The target was the KTSC domain-containing protein from Sphingobacterium.

Target sequence: MMNFNRKFEHTVDGKQILFDVTYDPSTHHFQVLENGQEVGYLLKFDMTQRVWSTEGTVEPALPAEELALLVQKNFGHFV

Starting nanobody sequence (both chains numbered sequentially): QVQLVESGGGLAQAGGSLRLSCAASGRTFSNYLMAWFRQPPGKEREFVAAGIWSGGETYYADSVKGRFTISRDNAKNTVYLQMNSLKPEDTAVYYCAADDNLSLILLPGYRYWGQGTQVTVSS

A model of the two together, with the target as the first chain:
């Protein structure tokens, strides 16, 4: 079975943040938790408006477009 | 306007190789994200590989890493997918896609698509 969860660290403004990200392949949304918090946010792409946004009460550490690149890099393999 | 035409599909045996080509025309693609997606029989279209036309970063789905390689020939406006160690699970229609939104990577929201090329891998 494919692993749709990734945990990785990334430095934002000099602070190391632990990202815990779950991808839903049926909706193409990413559920993101930062630094072990139990509540996070949903990162999603609107296919009609063609924009990334976040939904939730937690303020993301990065703008939605930067989150999108960062998160997706951790679900692929780089060369 | 923009046209993407895939070629190189066909029938292969498990363990074999195929090389897909995507010929792009209608504009300069220097700042474009180019990708391969596939649609297995009865399943949703799924991400395979992507790369930025002018840059060096490439991305692969876990299911193909180490077996497939995306590459490009800028002089020919062509993107390739080298498919090695083929498995029956790789059977699908393969689509070339392009978009100038470099953040789409995994997502199937690309603006431009080819018509697809069939790859069939028998055991």
């Amino acid at each position: 079975m494919m692993n749709f969860n990734r945990k990785f660290e990334h430095t934002v403004d000099g602070k190391q943040i632990l990202f815990d990200v779950t991808y839903d392949p049926s909706t193409h949304h990413f559920q993101v938790l930062e630094n072990g918090q139990e509540v996070g946010y949903l990162l999603k792409f609107d296919m009609t408006q063609r924009v990334w946004s976040t939904e939730g009460t937690v303020e993301p550490a990065l703008p939605a477009e930067e989150l999108a690149l960062l998160v997706q890099k951790n679900f692929g393999h780089f060369v | 306007q923009v046209q993407l035409v895939e070629s190189g599909g066909g029938l292969a045996q498990a363990g074999g190789s195929l090389r897909l080509s995507c010929a792009a025309s209608g504009r300069t693609f220097s700042n474009y994200l180019m990708a391969w997606f596939r649609q297995p029989p009865g399943k949703e279209r799924e991400f395979v590989a992507a790369g930025i036309w002018s840059g060096g970063e490439t991305y692969y789905a876990d299911s193909v890493k180490g077996r497939f390689t995306i590459s490009r020939d800028n002089a020919k406006n062509t993107v390739y997918l080298q498919m090695n160690s083929l498995k029956p699970e790789d059977t699908a229609v393969y689509y070339c896609a392009a978009d100038d939104n470099l953040s789409l990577i995994l997502l199937p929201g690309y603006r431009y698509w080819g018509q697809g090329t069939q790859v069939t891998v028998s055991s």

All structures and outcomes below are computed predictions, and none was measured experimentally.

## Mutant 1: Thr58 to Ser, Ser103 to Leu

The binder's Thr58, in CDR2, grazed target His77, Phe78 and Val79. Its Ser103, in CDR3, hydrogen-bonded to target Trp52 and Gln72 and touched Leu69. In terms of predicted binding, the pair improved on the start and became the running best.

Ser58 formed a backbone hydrogen bond with target Val79. Leu103 kept the backbone bond to Gln72 and lay against Trp52, Glu65 and Leu69. Leucine plausibly suited this largely nonpolar patch, though neither mutation was tested alone.

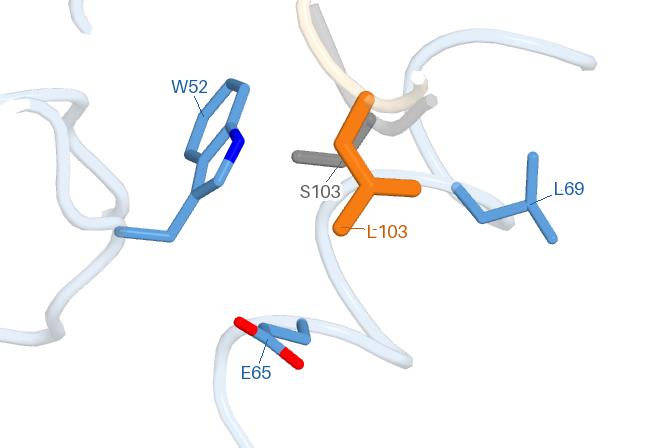
Ser103 to Leu beside target Trp52, Glu65 and Leu69, with the old side chain gray, the new one orange and target residues blue. In every panel, a dashed line is a polar contact in that particular model; the text goes by what most predictions agree on, which may be fewer bonds.

## Mutant 2: Arg111 to Asp

The binder's Arg111, in CDR3, rested against target Arg50 despite their like charges. According to the prediction, aspartate made the binder far worse at holding the target.

No reliable pose emerged, although opposite charges might have been expected to help. Arginine may have supported the loop or provided useful packing.

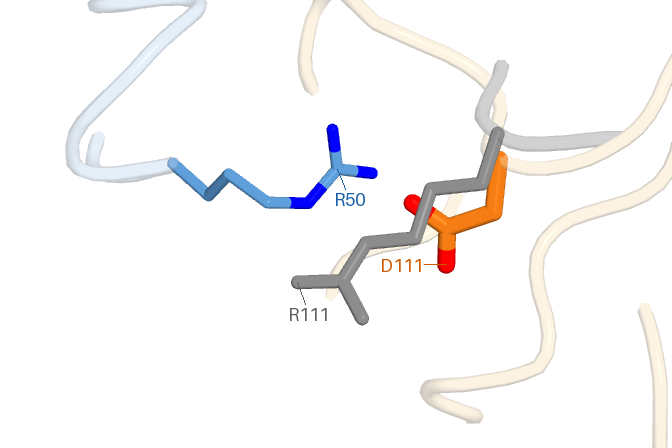
Arg111 to Asp near target Arg50, overlaid on the earlier pose.

## Mutant 3: Ile105 to Val

The binder's Ile105, in CDR3, leaned on Gln72 in the target's helix. The valine variant was predicted to be less able to bind.

Valine still touched Gln72, so the contacts did not explain the loss. Being one carbon smaller, it perhaps covered less surface.

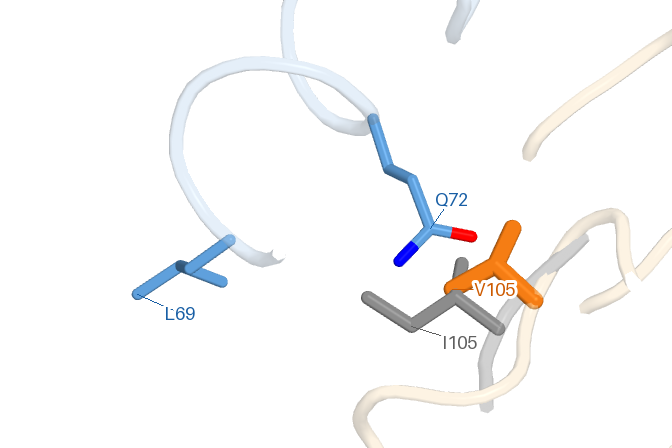
Ile105 to Val beside target Leu69 and Gln72.

## Mutant 4: Glu57 to Phe, Leu106 to Ser

The binder's Glu57, in CDR2, formed a salt bridge with target Lys73 and touched Phe78. Its Leu106, in CDR3, nestled against target Tyr23, Phe30 and Gln72. The binder bearing both mutations greatly underperformed the running best in the model.

It could not be placed with confidence. Losing the charge pair, the hydrophobic packing or both could have been responsible.

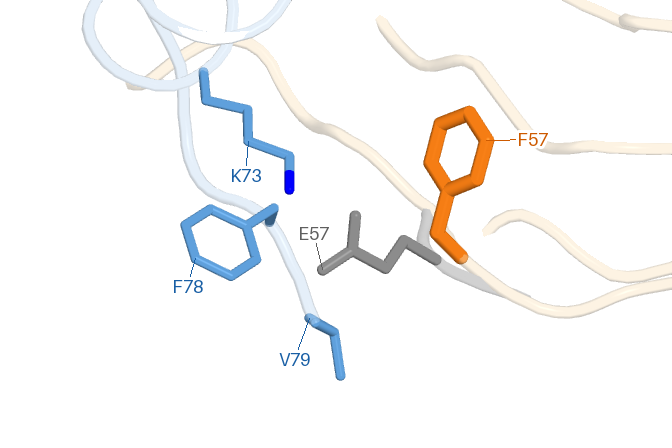
Glu57 to Phe near target Lys73, Phe78 and Val79, overlaid on the earlier pose.

## Mutant 5: Leu106 to Ala

Besides contacting target Tyr23 and Phe30, the binder's Leu106 made a backbone hydrogen bond to Gln72. For predicted binding, alanine was a large step backward.

The pose was again uncertain. Shortening this side chain was enough alone, suggesting that leucine anchored the loop among the aromatic rings.

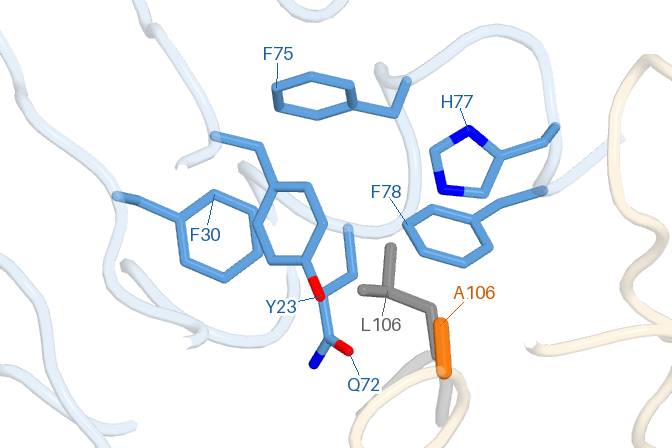
Leu106 to Ala among target Tyr23, Phe30, Gln72 and Phe78.

## Mutant 6: Leu107 to Phe

The binder's Leu107, in CDR3, sat against target His28, Phe30, Phe45 and Trp52. According to the prediction, phenylalanine made the binder about as good as before at holding the target, and it was not kept.

The ring traded Phe30 for Met47, while binder Asn101 gained a hydrogen bond to the backbone of target Arg50. This aromatic patch apparently accepted either hydrophobic side chain.

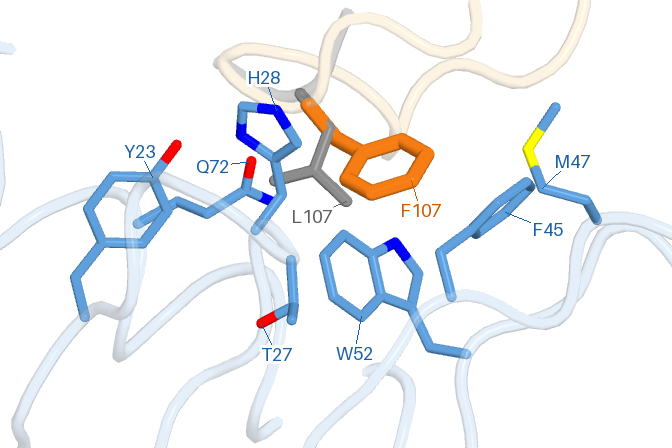
Leu107 to Phe beside target His28, Phe45, Met47 and Trp52.

## Mutant 7: Asn101 to Ser

The binder's Asn101, in CDR3, touched target Phe45. The serine variant was expected to bind less well.

Serine only brushed target Arg50. Despite new contacts elsewhere in CDR3, binder Ser58 and Tyr60 lost their backbone bonds to target Val79 and His77. Asparagine may have helped seat the whole binder.

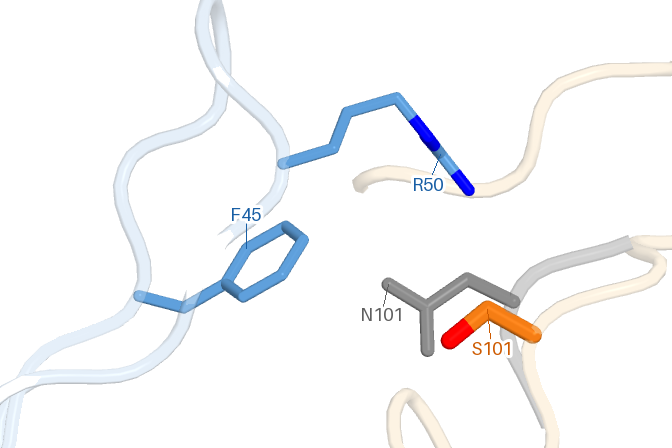
Asn101 to Ser near target Phe45 and Arg50.

## Mutant 8: Leu103 to Phe, Leu107 to Phe

The binder's Leu103 and Leu107 both touched target Trp52, with the former also against Leu69 and the latter against Phe45. The double mutant underperformed the running best in the prediction.

Phe103 still contacted target Glu65 and Leu69, and Phe107 repeated its earlier contacts. Since Phe107 alone had been neutral, suspicion fell on Phe103 or the combination.

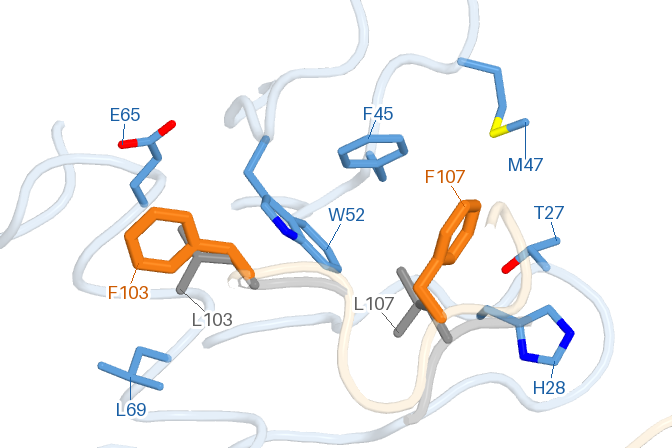
Leu103 to Phe and Leu107 to Phe around target Phe45, Met47, Trp52 and Leu69.

## Mutant 9: Ile105 to Gln

The binder's Ile105 presented a branched hydrocarbon to target Gln72. In terms of modelled binding, glutamine fell far behind the running best.

No dependable pose was found. Together with the valine result, this suggested that both isoleucine's size and its nonpolar character mattered.

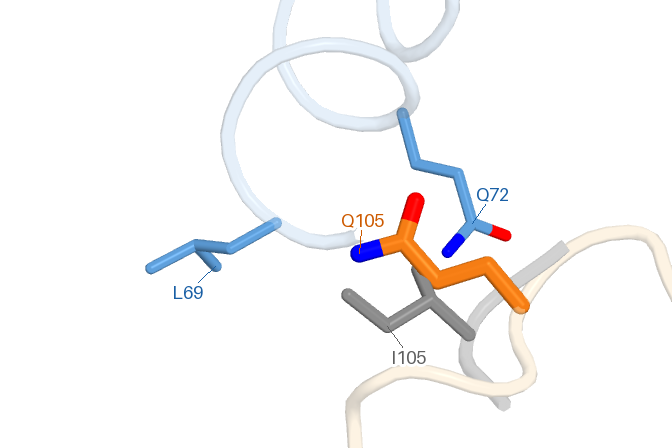
Ile105 to Gln beside target Leu69 and Gln72.

## Mutant 10: Leu103 to Phe

The binder's Leu103 lay against target Trp52, Glu65 and Leu69. According to the prediction, phenylalanine alone made the binder worse at holding the target.

All three contacts remained, with backbone bonds to Trp52 and Gln72, leaving no obvious cause. The rigid ring may have fitted less comfortably.

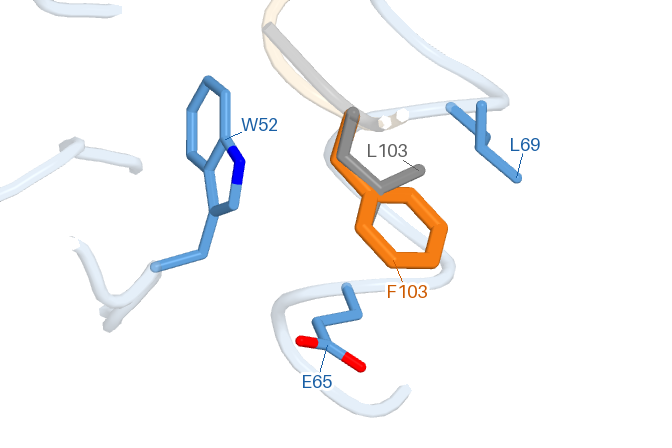
Leu103 to Phe beside target Trp52, Glu65 and Leu69.

## Mutant 11: Gly109 to Phe

The binder's Gly109, in CDR3, offered only a backbone hydrogen bond to target Arg50. The phenylalanine variant was predicted to be better able to bind and became the running best.

The bond persisted, and the ring reached target His28, Phe45 and Met47, although binder Leu107 lost contact with Phe45. The gain probably came from covering hydrophobic surface that glycine could not reach.

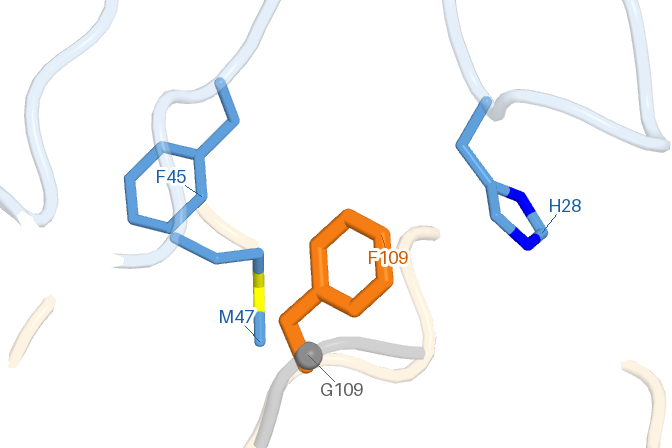
Gly109 to Phe beside target His28, Phe45 and Met47.

## Mutant 12: Leu104 to Trp

The binder's Leu104, in CDR3, rested on target Phe45. The binder bearing tryptophan performed far below the running best in the model.

Its position on the target was unresolved. The double ring was probably too bulky for this site.

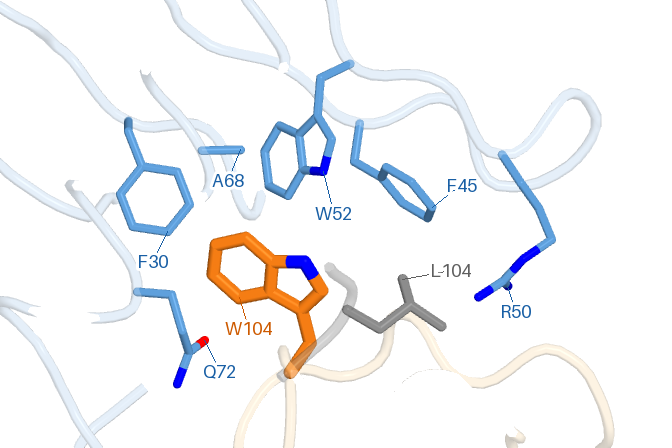
Leu104 to Trp among target Phe30, Phe45, Trp52 and Gln72.

## Mutant 13: Leu103 to Asp

The binder's Leu103 covered target Trp52, Glu65 and Leu69, with backbone bonds to Trp52 and Gln72. For predicted binding, aspartate was a major setback.

The binder shifted, bringing Asp103 to target Lys73 and Gly76 and breaking the backbone bonds to His77 and Val79. A negative charge was probably unwelcome beside nonpolar residues and the acidic Glu65.

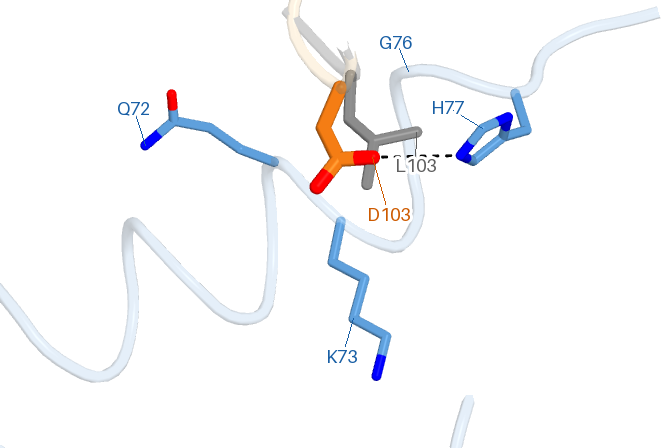
Leu103 to Asp near target Gln72, Lys73, Gly76 and His77, with the old binder overlaid on the new pose.

## Mutant 14: Arg111 to Tyr

The binder's Arg111 still lay against target Arg50. According to the prediction, tyrosine made the binder much worse at holding the target.

As with aspartate, no convincing pose resulted. Neither an acid nor an aromatic ring could stand in for arginine, and the contacts did not reveal why.

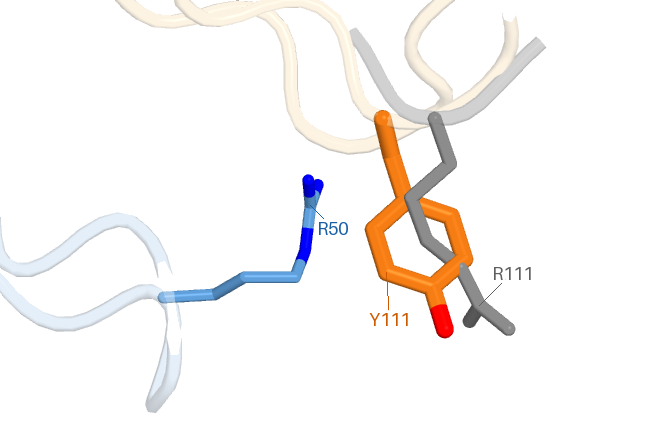
Arg111 to Tyr near target Arg50, overlaid on the earlier pose.

## Mutant 15: Tyr59 to Leu

The binder's Tyr59, in CDR2, contacted target Lys73 and Phe78. The leucine variant was expected to bind better and became the running best.

Leucine kept both contacts and added target Gly76. Binder Tyr60 gained packing against target His77, and Asn101 bonded to the backbone of target Arg50. The smaller side chain may have allowed closer seating.

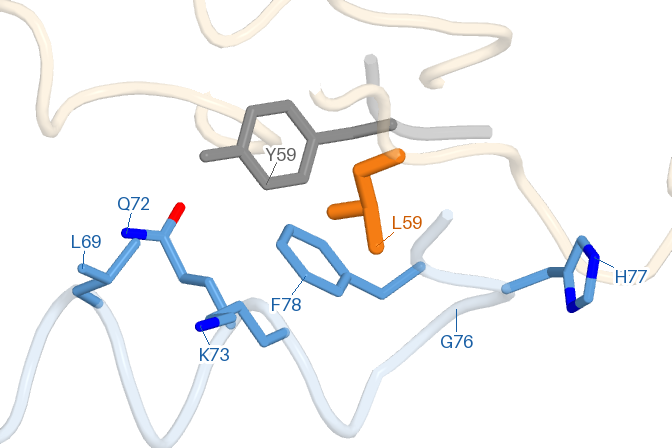
Tyr59 to Leu beside target Lys73, Gly76, His77 and Phe78.

## Mutant 16: Leu59 to Trp, Leu106 to Gln

The binder's Leu59 touched target Lys73, Gly76 and Phe78, while its Leu106 touched Tyr23 and Gln72. The binder bearing both mutations greatly underperformed the running best in the prediction.

It adopted a different pose, with Trp59 against target His77 and Phe78, and Gln106 on Phe78 and bonded to the Val79 backbone. Losing the leucine anchor at 106 was a plausible cause, but tryptophan's bulk could also have contributed.

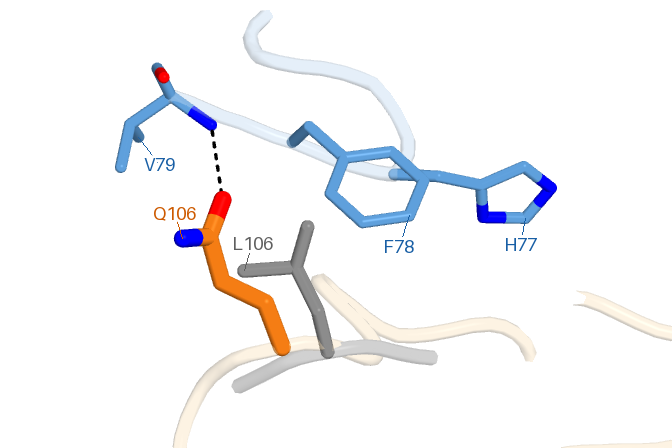
Leu106 to Gln near target His77, Phe78 and Val79, with the old binder overlaid on the new pose.

## The final design and the target's preferences

Mutant 15 was best overall, carrying Thr58 to Ser, Tyr59 to Leu, Ser103 to Leu and Gly109 to Phe. It was predicted to bind far better than the start, with a confidently modelled interface.

Final sequence: QVQLVESGGGLAQAGGSLRLSCAASGRTFSNYLMAWFRQPPGKEREFVAAGIWSGGESLYADSVKGRFTISRDNAKNTVYLQMNSLKPEDTAVYYCAADDNLLLILLPFYRYWGQGTQVTVSS

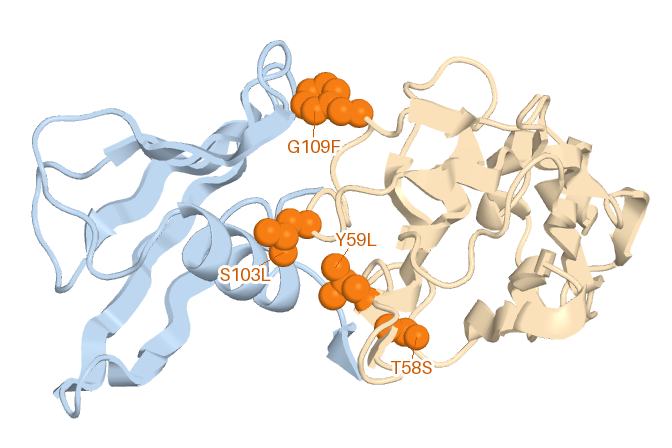
The final complex, with the target pale blue, the binder pale orange and the side chains changed from the start as orange spheres.

The predictions favored a hydrophobic CDR3 of well-matched side chains. The binder's Leu103 suited target Trp52 and Leu69, Leu104 suited Phe45, Ile105 suited Gln72, and Leu106 suited Tyr23 and Gln72. Position 107 accepted leucine or phenylalanine, while phenylalanine at 109 covered target His28 and Met47. Asn101 and Arg111 were best retained.

Alongside CDR3, the model favored a compact leucine at binder position 59, against target Lys73, Gly76 and Phe78. Binder Ser58 and Tyr60 made backbone bonds to target Val79 and His77. Binder Asp62 and Asp99 formed salt bridges with target Arg6 and Arg50, though neither was varied.

The predictions argued against shrinking binder positions 105 or 106, putting polar or charged residues at 103, 105 or 106, and placing bulky rings at 103 or 104.